# Substitutions in an antibody Fv against a glutaredoxin domain-containing protein

The surface covered by this antibody Fv was a patchwork of loops and helices, with a tryptophan, a proline and a tyrosine in one area, a phenylalanine and nearby arginines in another, and a run of aspartates alongside. It belonged to a glutaredoxin domain-containing protein from the Microgenomates group.

Target sequence: MVTIYQGEWCPYCKHVRDWIAENLNDIPLVFISVPHDRSERIKLKEISGQVFVPTLIDEETKTIIPDDDDKIIEYLSKKFRDKSPESRDKEFKEGDSRSIT

Starting Fv: VH: EVQLQQSGAELVKPGASVKLSCKASGYTFDEWADHWVKQRPGRGLEWIGRINLSIGSTKYNLKFKSKATLTVDKPSSTAYMQLSSLTSEDSAVYYCARSPVDSDDLNFYWGQGTTLTVSS VL: QAVVTQESALTTSPGETVTLTCRSSTGAVTTLNYANWVQEKPRHLFTGLIGGTSNRNPGVPARFSGSLIGNKAALTITGAQTEDEAIYFCALLLNSLVVFGGGTKLTVL

Structure prediction before any mutation:
Amino acid sequence: MVTIYQGEWCPYCKHVRDWIAENLNDIPLVFISVPHDRSERIKLKEISGQVFVPTLIDEETKTIIPDDDDKIIEYLSKKFRDKSPESRDKEFKEGDSRSIT
Amino acid sequence: EVQLQQSGAELVKPGASVKLSCKASGYTFDEWADHWVKQRPGRGLEWIGRINLSIGSTKYNLKFKSKATLTVDKPSSTAYMQLSSLTSEDSAVYYCARSPVDSDDLNFYWGQGTTLTVSS
Amino acid sequence: QAVVTQESALTTSPGETVTLTCRSSTGAVTTLNYANWVQEKPRHLFTGLIGGTSNRNPGVPARFSGSLIGNKAALTITGAQTEDEAIYFCALLLNSLVVFGGGTKLTVL
């Protein structure tokens, strides 16, 4: 499961969300919105050791990508898009999904 | 008031590398980013990239990705920009500017600039 | 490649109100572009004026204000003063990259 900690007001988070909307289809991703106050981002700090957004966590690969929208996009592209469209669709399209597009 | 102090002017030969610095004093910058900006006469301002001063994550303008390397020394609150394989096109005034990393304000505080001259 | 466009030059007089604009080639400027205004005076003196579209930096005179007008970011100087003669750059955050405009040379006569 891939989780992205983010804020609606954050322009780097918007870059990730926009890229997902344009490039991924029917991929189940979890978005967790953080408070504006960094001291209140308790769970993000606990799981990643830092408080900045956007932060990607992939529990399958034990990957944490903090504060790097371009690296998050590169990671998502390699994990979900760089496969053939049909192969990608088979992997993710049939699941019970909370994907946001 | 935020005060940024940049390193002194540099005169270097083509092909060399140079490392410019930007230090803040009297203020904690661990939730801030250090941005670097190039100014050449008649060519305006070009954003080079930024570094998160707390965790060292970087973002670069693609034009500068093979030219500039940003680093930080957290204990001294000093940001660095290394420029490699210097040419006359790298002759410019270079500024550091700091802003909050993920804030709605994004106000910038500017250093005094460092003049780099690349001369054969 | 996104382009940010500003007036190349503007002339005003002391006491007058002048508005500088900042336009994006990628579309309308919104608060998510975090328009930033910086003043350059002689000897490379750069002073941040406005961040996040409208948030005045500490110590910046109240005559400087930032806003969104007609799909552009705008810097308004209400009651211009002779020391406001400078070059004004805007910067926009476009697809998470900082892009500067070409700067507006403001003359106060």

Every structure and binding outcome here came from computation, and none was measured. Binder residues carry H: for the heavy chain or L: for the light chain, while target residues have no prefix. Numbering runs sequentially along each chain and follows no antibody scheme.

## Variant 1: H:S57A

Introduced into CDR-H2, H:S57A left the predicted affinity about the same. The serine had hydrogen-bonded to D67 and rested against it, and alanine kept only the packing. The hydroxyl seemed dispensable, perhaps because H:R50 and H:N52 also engaged D67. The starting Fv remained the working design.

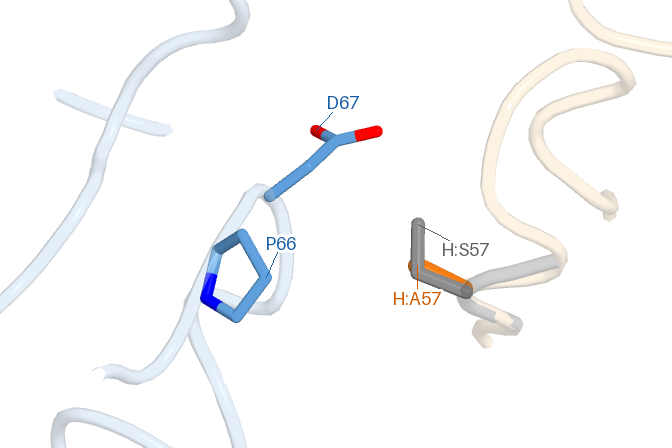
H:S57A beside P66 and D67, with the old side chain in gray, the new one in orange and target residues in blue. Dashes in these pictures mark polar contacts in a single prediction; the discussion ignores those that don't recur across predictions.

## Variant 2: H:V101A

H:V101A, in CDR-H3, stabilized the modelled complex. Alanine retained valine's contact with F52, and its backbone gained a hydrogen bond to R38. Removing the branched side chain may have let the loop settle against the arginine, outweighing the contacts lost between H:I55 and P66 and between L:L32 and W9. This variant became the working design.

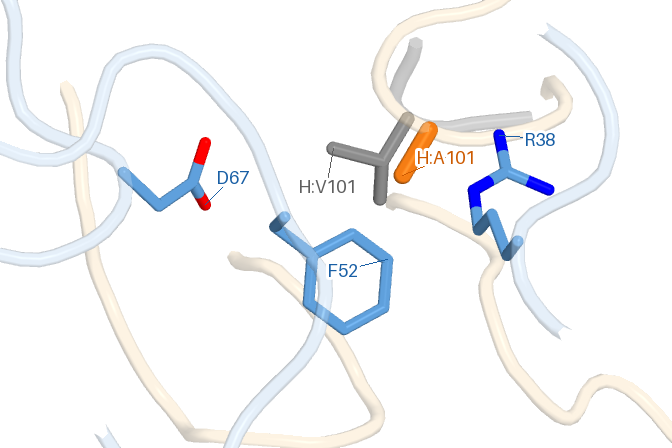
H:V101A with target residues R38, F52 and D67.

## Variant 3: H:N52V/H:I55T

Given H:N52V/H:I55T, the Fv was expected to bind far worse. In CDR-H2, H:N52 had hydrogen-bonded to D67 and touched F52, while H:I55 lay against Q50, F52 and D67. The variant could not be placed reliably on the target, so its contacts were unknown. Losing the asparagine's amide or the isoleucine's nonpolar bulk could each have hurt, and the pair was dropped.

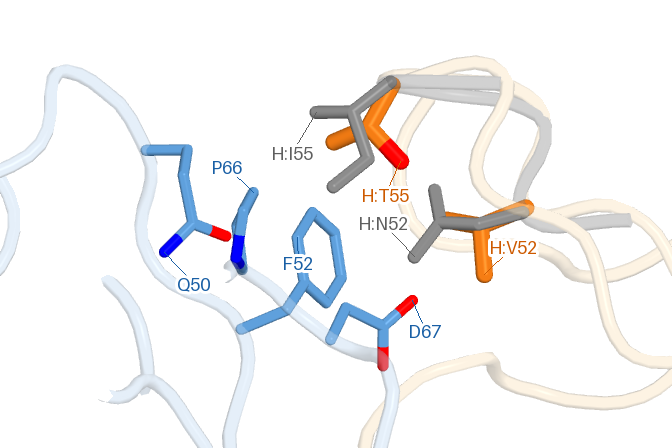
H:N52V/H:I55T laid onto the earlier design's pose, near Q50, F52, P66 and D67.

## Variant 4: H:D102G

The CDR-H3 substitution H:D102G loosened the predicted hold on the target. The aspartate had formed salt bridges with R38 and R41 and a hydrogen bond to the V53 backbone. Glycine only grazed Y12 and R38, and H:E31 also lost its packing against R38 and F52. The carboxylate apparently anchored the loop in this basic patch, and it was retained.

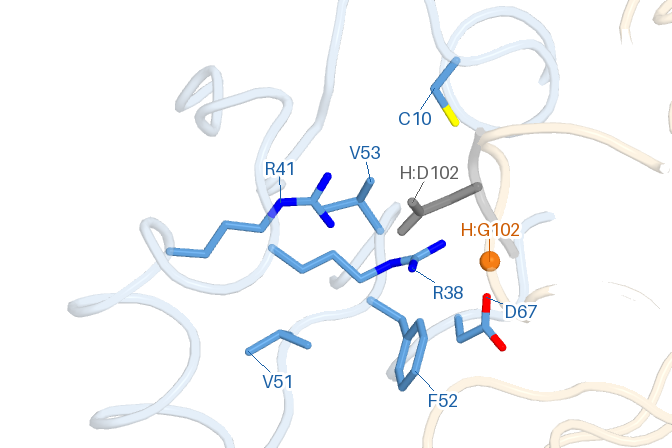
H:D102G among target residues including R38, R41, F52 and V53.

## Variant 5: H:P100S

With H:P100S in CDR-H3, the computed affinity was conserved. Proline had made only glancing contact with R38, whereas serine hydrogen-bonded to it. The new bond brought no evident benefit, possibly because a more flexible loop offset it. The working design kept its proline.

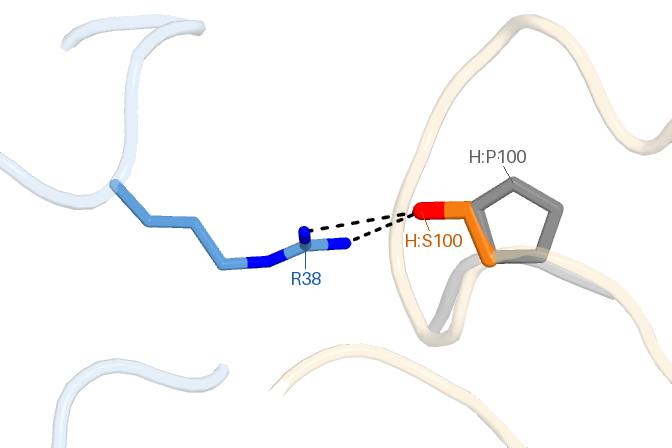
H:P100S next to target residue R38.

## Variant 6: H:S57F/L:L93M

Together, H:S57F/L:L93M destabilized the predicted complex. Phenylalanine gave up the serine's hydrogen bond to D67 and lay against P66 and D67. In CDR-L3, methionine kept leucine's contact with P11 and also reached Y12. Since alanine had been tolerated at H:57, the missing hydrogen bond alone was an unlikely cause. The added contacts did not explain the decline, and neither substitution was tested alone or kept.

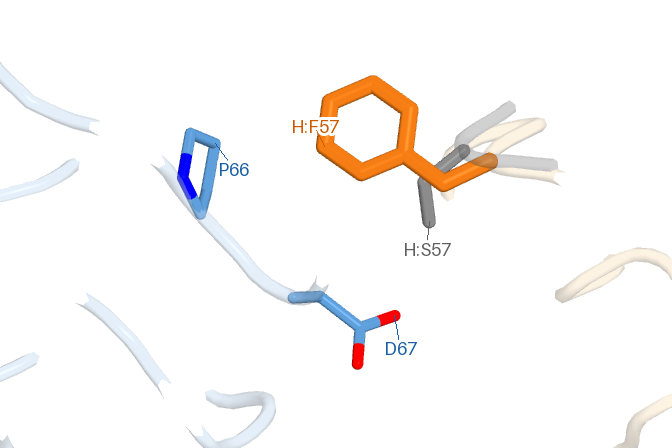
The H:S57F substitution beside P66 and D67.

## Variant 7: H:D102Y

An Fv carrying H:D102Y was predicted to bind far worse. Tyrosine merely brushed R38, giving up the salt bridges to R38 and R41 and the bond to the V53 backbone. A large neutral ring had now failed to replace aspartate, as glycine had, which suggested a need for compact negative charge. The working design stayed as it was.

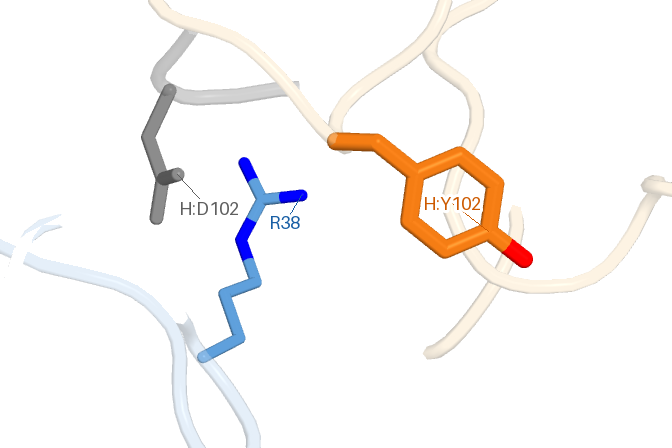
H:D102Y near R38, with the old binder laid onto the new pose.

## Variant 8: H:I55Y/H:T58R

The effect of H:I55Y/H:T58R was a much looser modelled hold. H:I55 had sat against Q50, F52 and D67, while H:T58 scarcely reached D68. No trustworthy binding geometry emerged for the variant, and it was set aside. Crowding by tyrosine was plausible, but the arginine could also have disturbed CDR-H2.

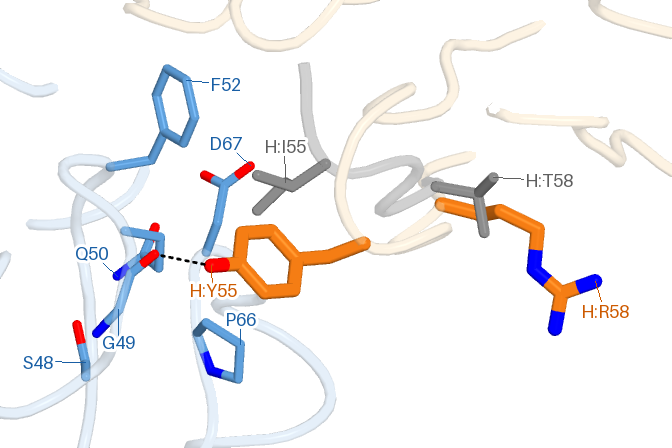
H:I55Y/H:T58R with target residues including Q50, F52, P66 and D67.

## Variant 9: L:Y34S

Placed in CDR-L1, L:Y34S gave much the same predicted affinity. Tyrosine had hydrogen-bonded to the W9 backbone and packed against P11, whereas serine hardly touched P11. New contacts of L:L32 with W9 and of H:D102 with F52 may have compensated. The substitution was not carried forward.

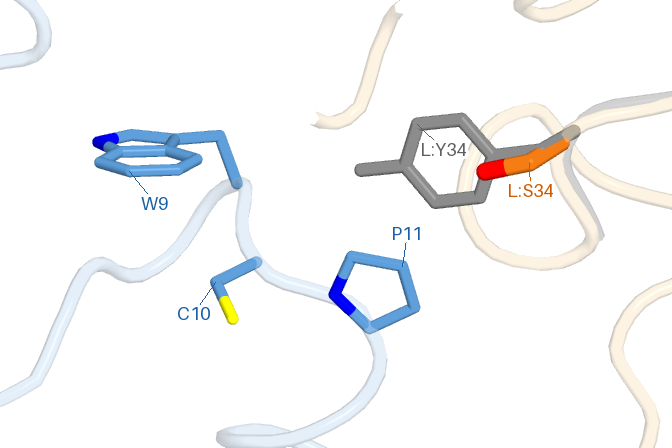
L:Y34S facing W9, C10 and P11.

## Variant 10: L:L93V/L:S96A

The outcome of L:L93V/L:S96A, both in CDR-L3, was a more stable computed complex. Valine preserved the contact with P11. Alanine still lay against Y12 and H15, although the serine's hydrogen bonds to H15 and D69 were gone. The contacts offered no clear explanation, though compact nonpolar side chains may have fitted this helix better. The substitutions entered the working design together, their separate contributions unknown.

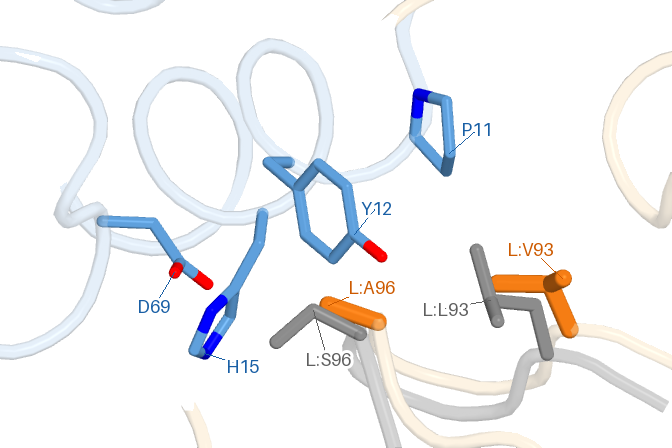
L:L93V/L:S96A with P11, Y12, H15 and D69.

## Variant 11: L:A96P

Given L:A96P, the Fv was expected to bind worse. Proline kept alanine's contact with H15 but lost Y12. The neighbouring L:N95 gained hydrogen bonds to D18 and the H15 backbone, which evidently did not make up the difference. Proline's constrained backbone may have reshaped the loop unfavorably, and alanine stayed.

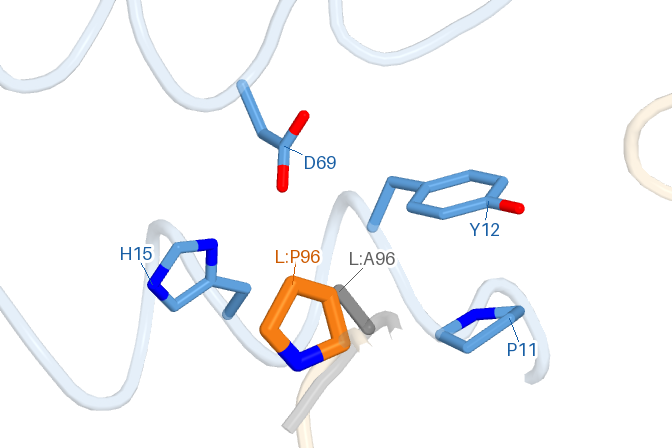
L:A96P near P11, Y12, H15 and D69.

## Variant 12: H:N52E/L:L32F

With H:N52E/L:L32F, the predicted hold became far looser. H:N52 had engaged F52 and D67, and L:L32 in CDR-L1 had rested on W9 and K14. The variant's position on the target was too uncertain to assign contacts. Glutamate might have been repelled by D67, or phenylalanine might have crowded W9. Neither was adopted.

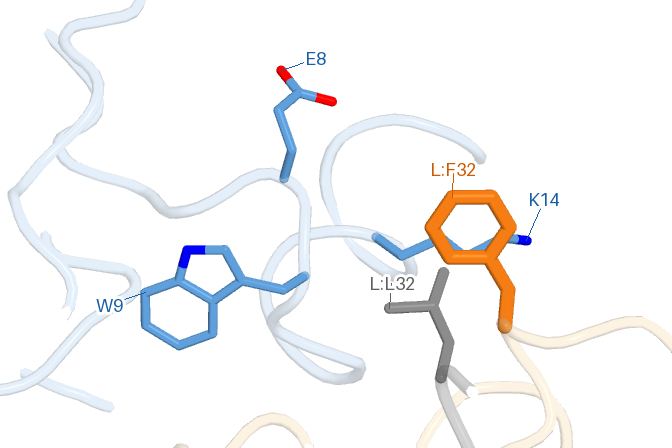
The L:L32F substitution with E8, W9 and K14.

## Variant 13: L:Y34W

Introducing L:Y34W improved the predicted affinity. Tryptophan kept the hydrogen bond to the W9 backbone and extended the packing from W9 and P11 to C10 and Y12. Elsewhere, L:V93 reached Y12 and H:D102 reached F52, while H:I55 left Q50. Serine's earlier tolerance suggested that tyrosine had contributed little on balance, whereas the broader indole probably covered enough surface to matter. This became the working design.

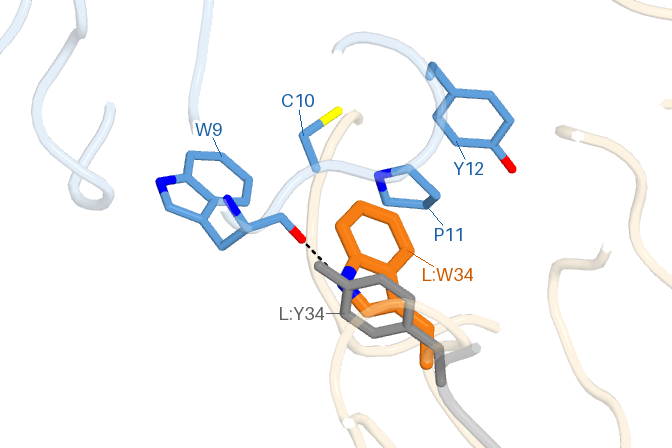
L:Y34W against W9, C10, P11 and Y12.

## Variant 14: H:D102G

Made in the updated working design, H:D102G again destabilized the modelled complex. Glycine only skimmed H36 and R38, forfeiting the salt bridges, the V53 backbone bond and the F52 contact. The light-chain changes had apparently not made this anchor redundant, and aspartate remained.

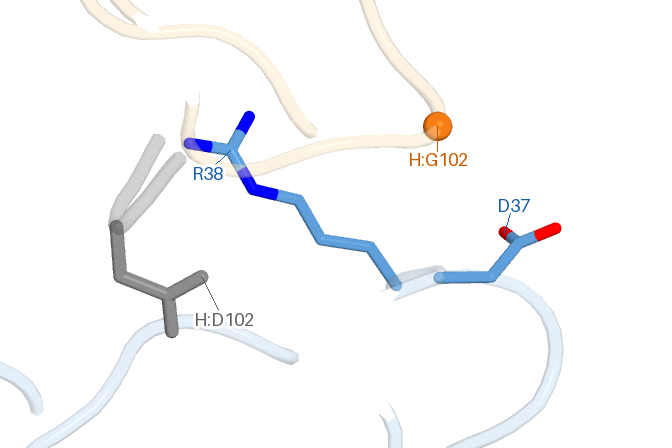
H:D102G near D37 and R38, with the old binder laid onto the new pose.

## Variant 15: H:S54N

With H:S54N in CDR-H2, the Fv was predicted to bind about as well as before. Asparagine lay against F52 as serine had, and H:I55 regained contact with Q50. Either small polar residue seemed acceptable here, and the working design was unchanged.

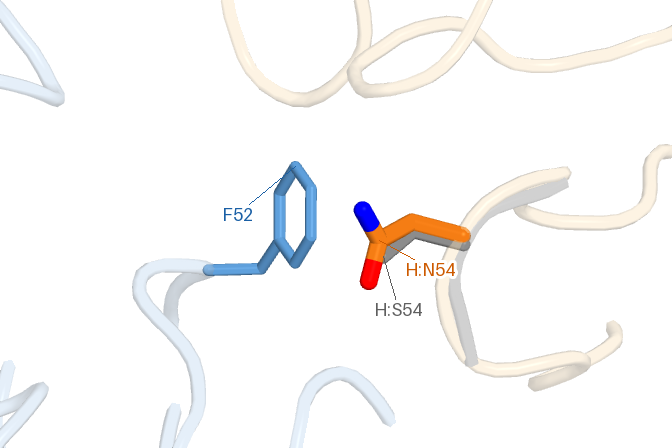
H:S54N beside target residue F52.

## The final design: H:V101A/L:Y34W/L:L93V/L:S96A

The best design was variant 13, which was predicted to bind far better than the starting Fv and had a confidently modelled interface.

Final Fv: VH: EVQLQQSGAELVKPGASVKLSCKASGYTFDEWADHWVKQRPGRGLEWIGRINLSIGSTKYNLKFKSKATLTVDKPSSTAYMQLSSLTSEDSAVYYCARSPADSDDLNFYWGQGTTLTVSS VL: QAVVTQESALTTSPGETVTLTCRSSTGAVTTLNWANWVQEKPRHLFTGLIGGTSNRNPGVPARFSGSLIGNKAALTITGAQTEDEAIYFCALVLNALVVFGGGTKLTVL

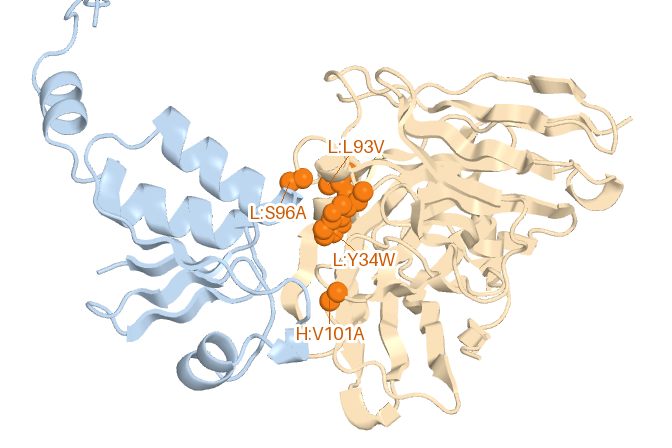
The final complex, with the target in pale blue, the binder in pale orange and the side chains changed by H:V101A/L:Y34W/L:L93V/L:S96A as orange spheres.

## What this target wants from a binder

The predictions favored matching each charged patch with its opposite. The clearest case was aspartate at H:102, which engaged R38, R41 and the V53 backbone, with a small alanine preferred beside it at H:101. H:E31 also paired with R38, H:R50 with D67, and H:K59 with D69 and D70, although these positions were never varied.

Across the surface from W9 to H15, the models preferred a broad aromatic ring at L:34 and the compact nonpolar combination of L:V93 and L:A96. Around F52 and D67, they supported keeping the neutral amide of H:N52 and the aliphatic H:I55. Every variant altering either fared far worse, though each carried a second substitution.

Modest changes at H:54, H:57 and H:100 were tolerated. The predictions argued against glycine or tyrosine at H:102, proline at L:96 and the H:S57F/L:L93M combination. An added hydrogen bond or contact was not, by itself, a dependable sign of better predicted binding.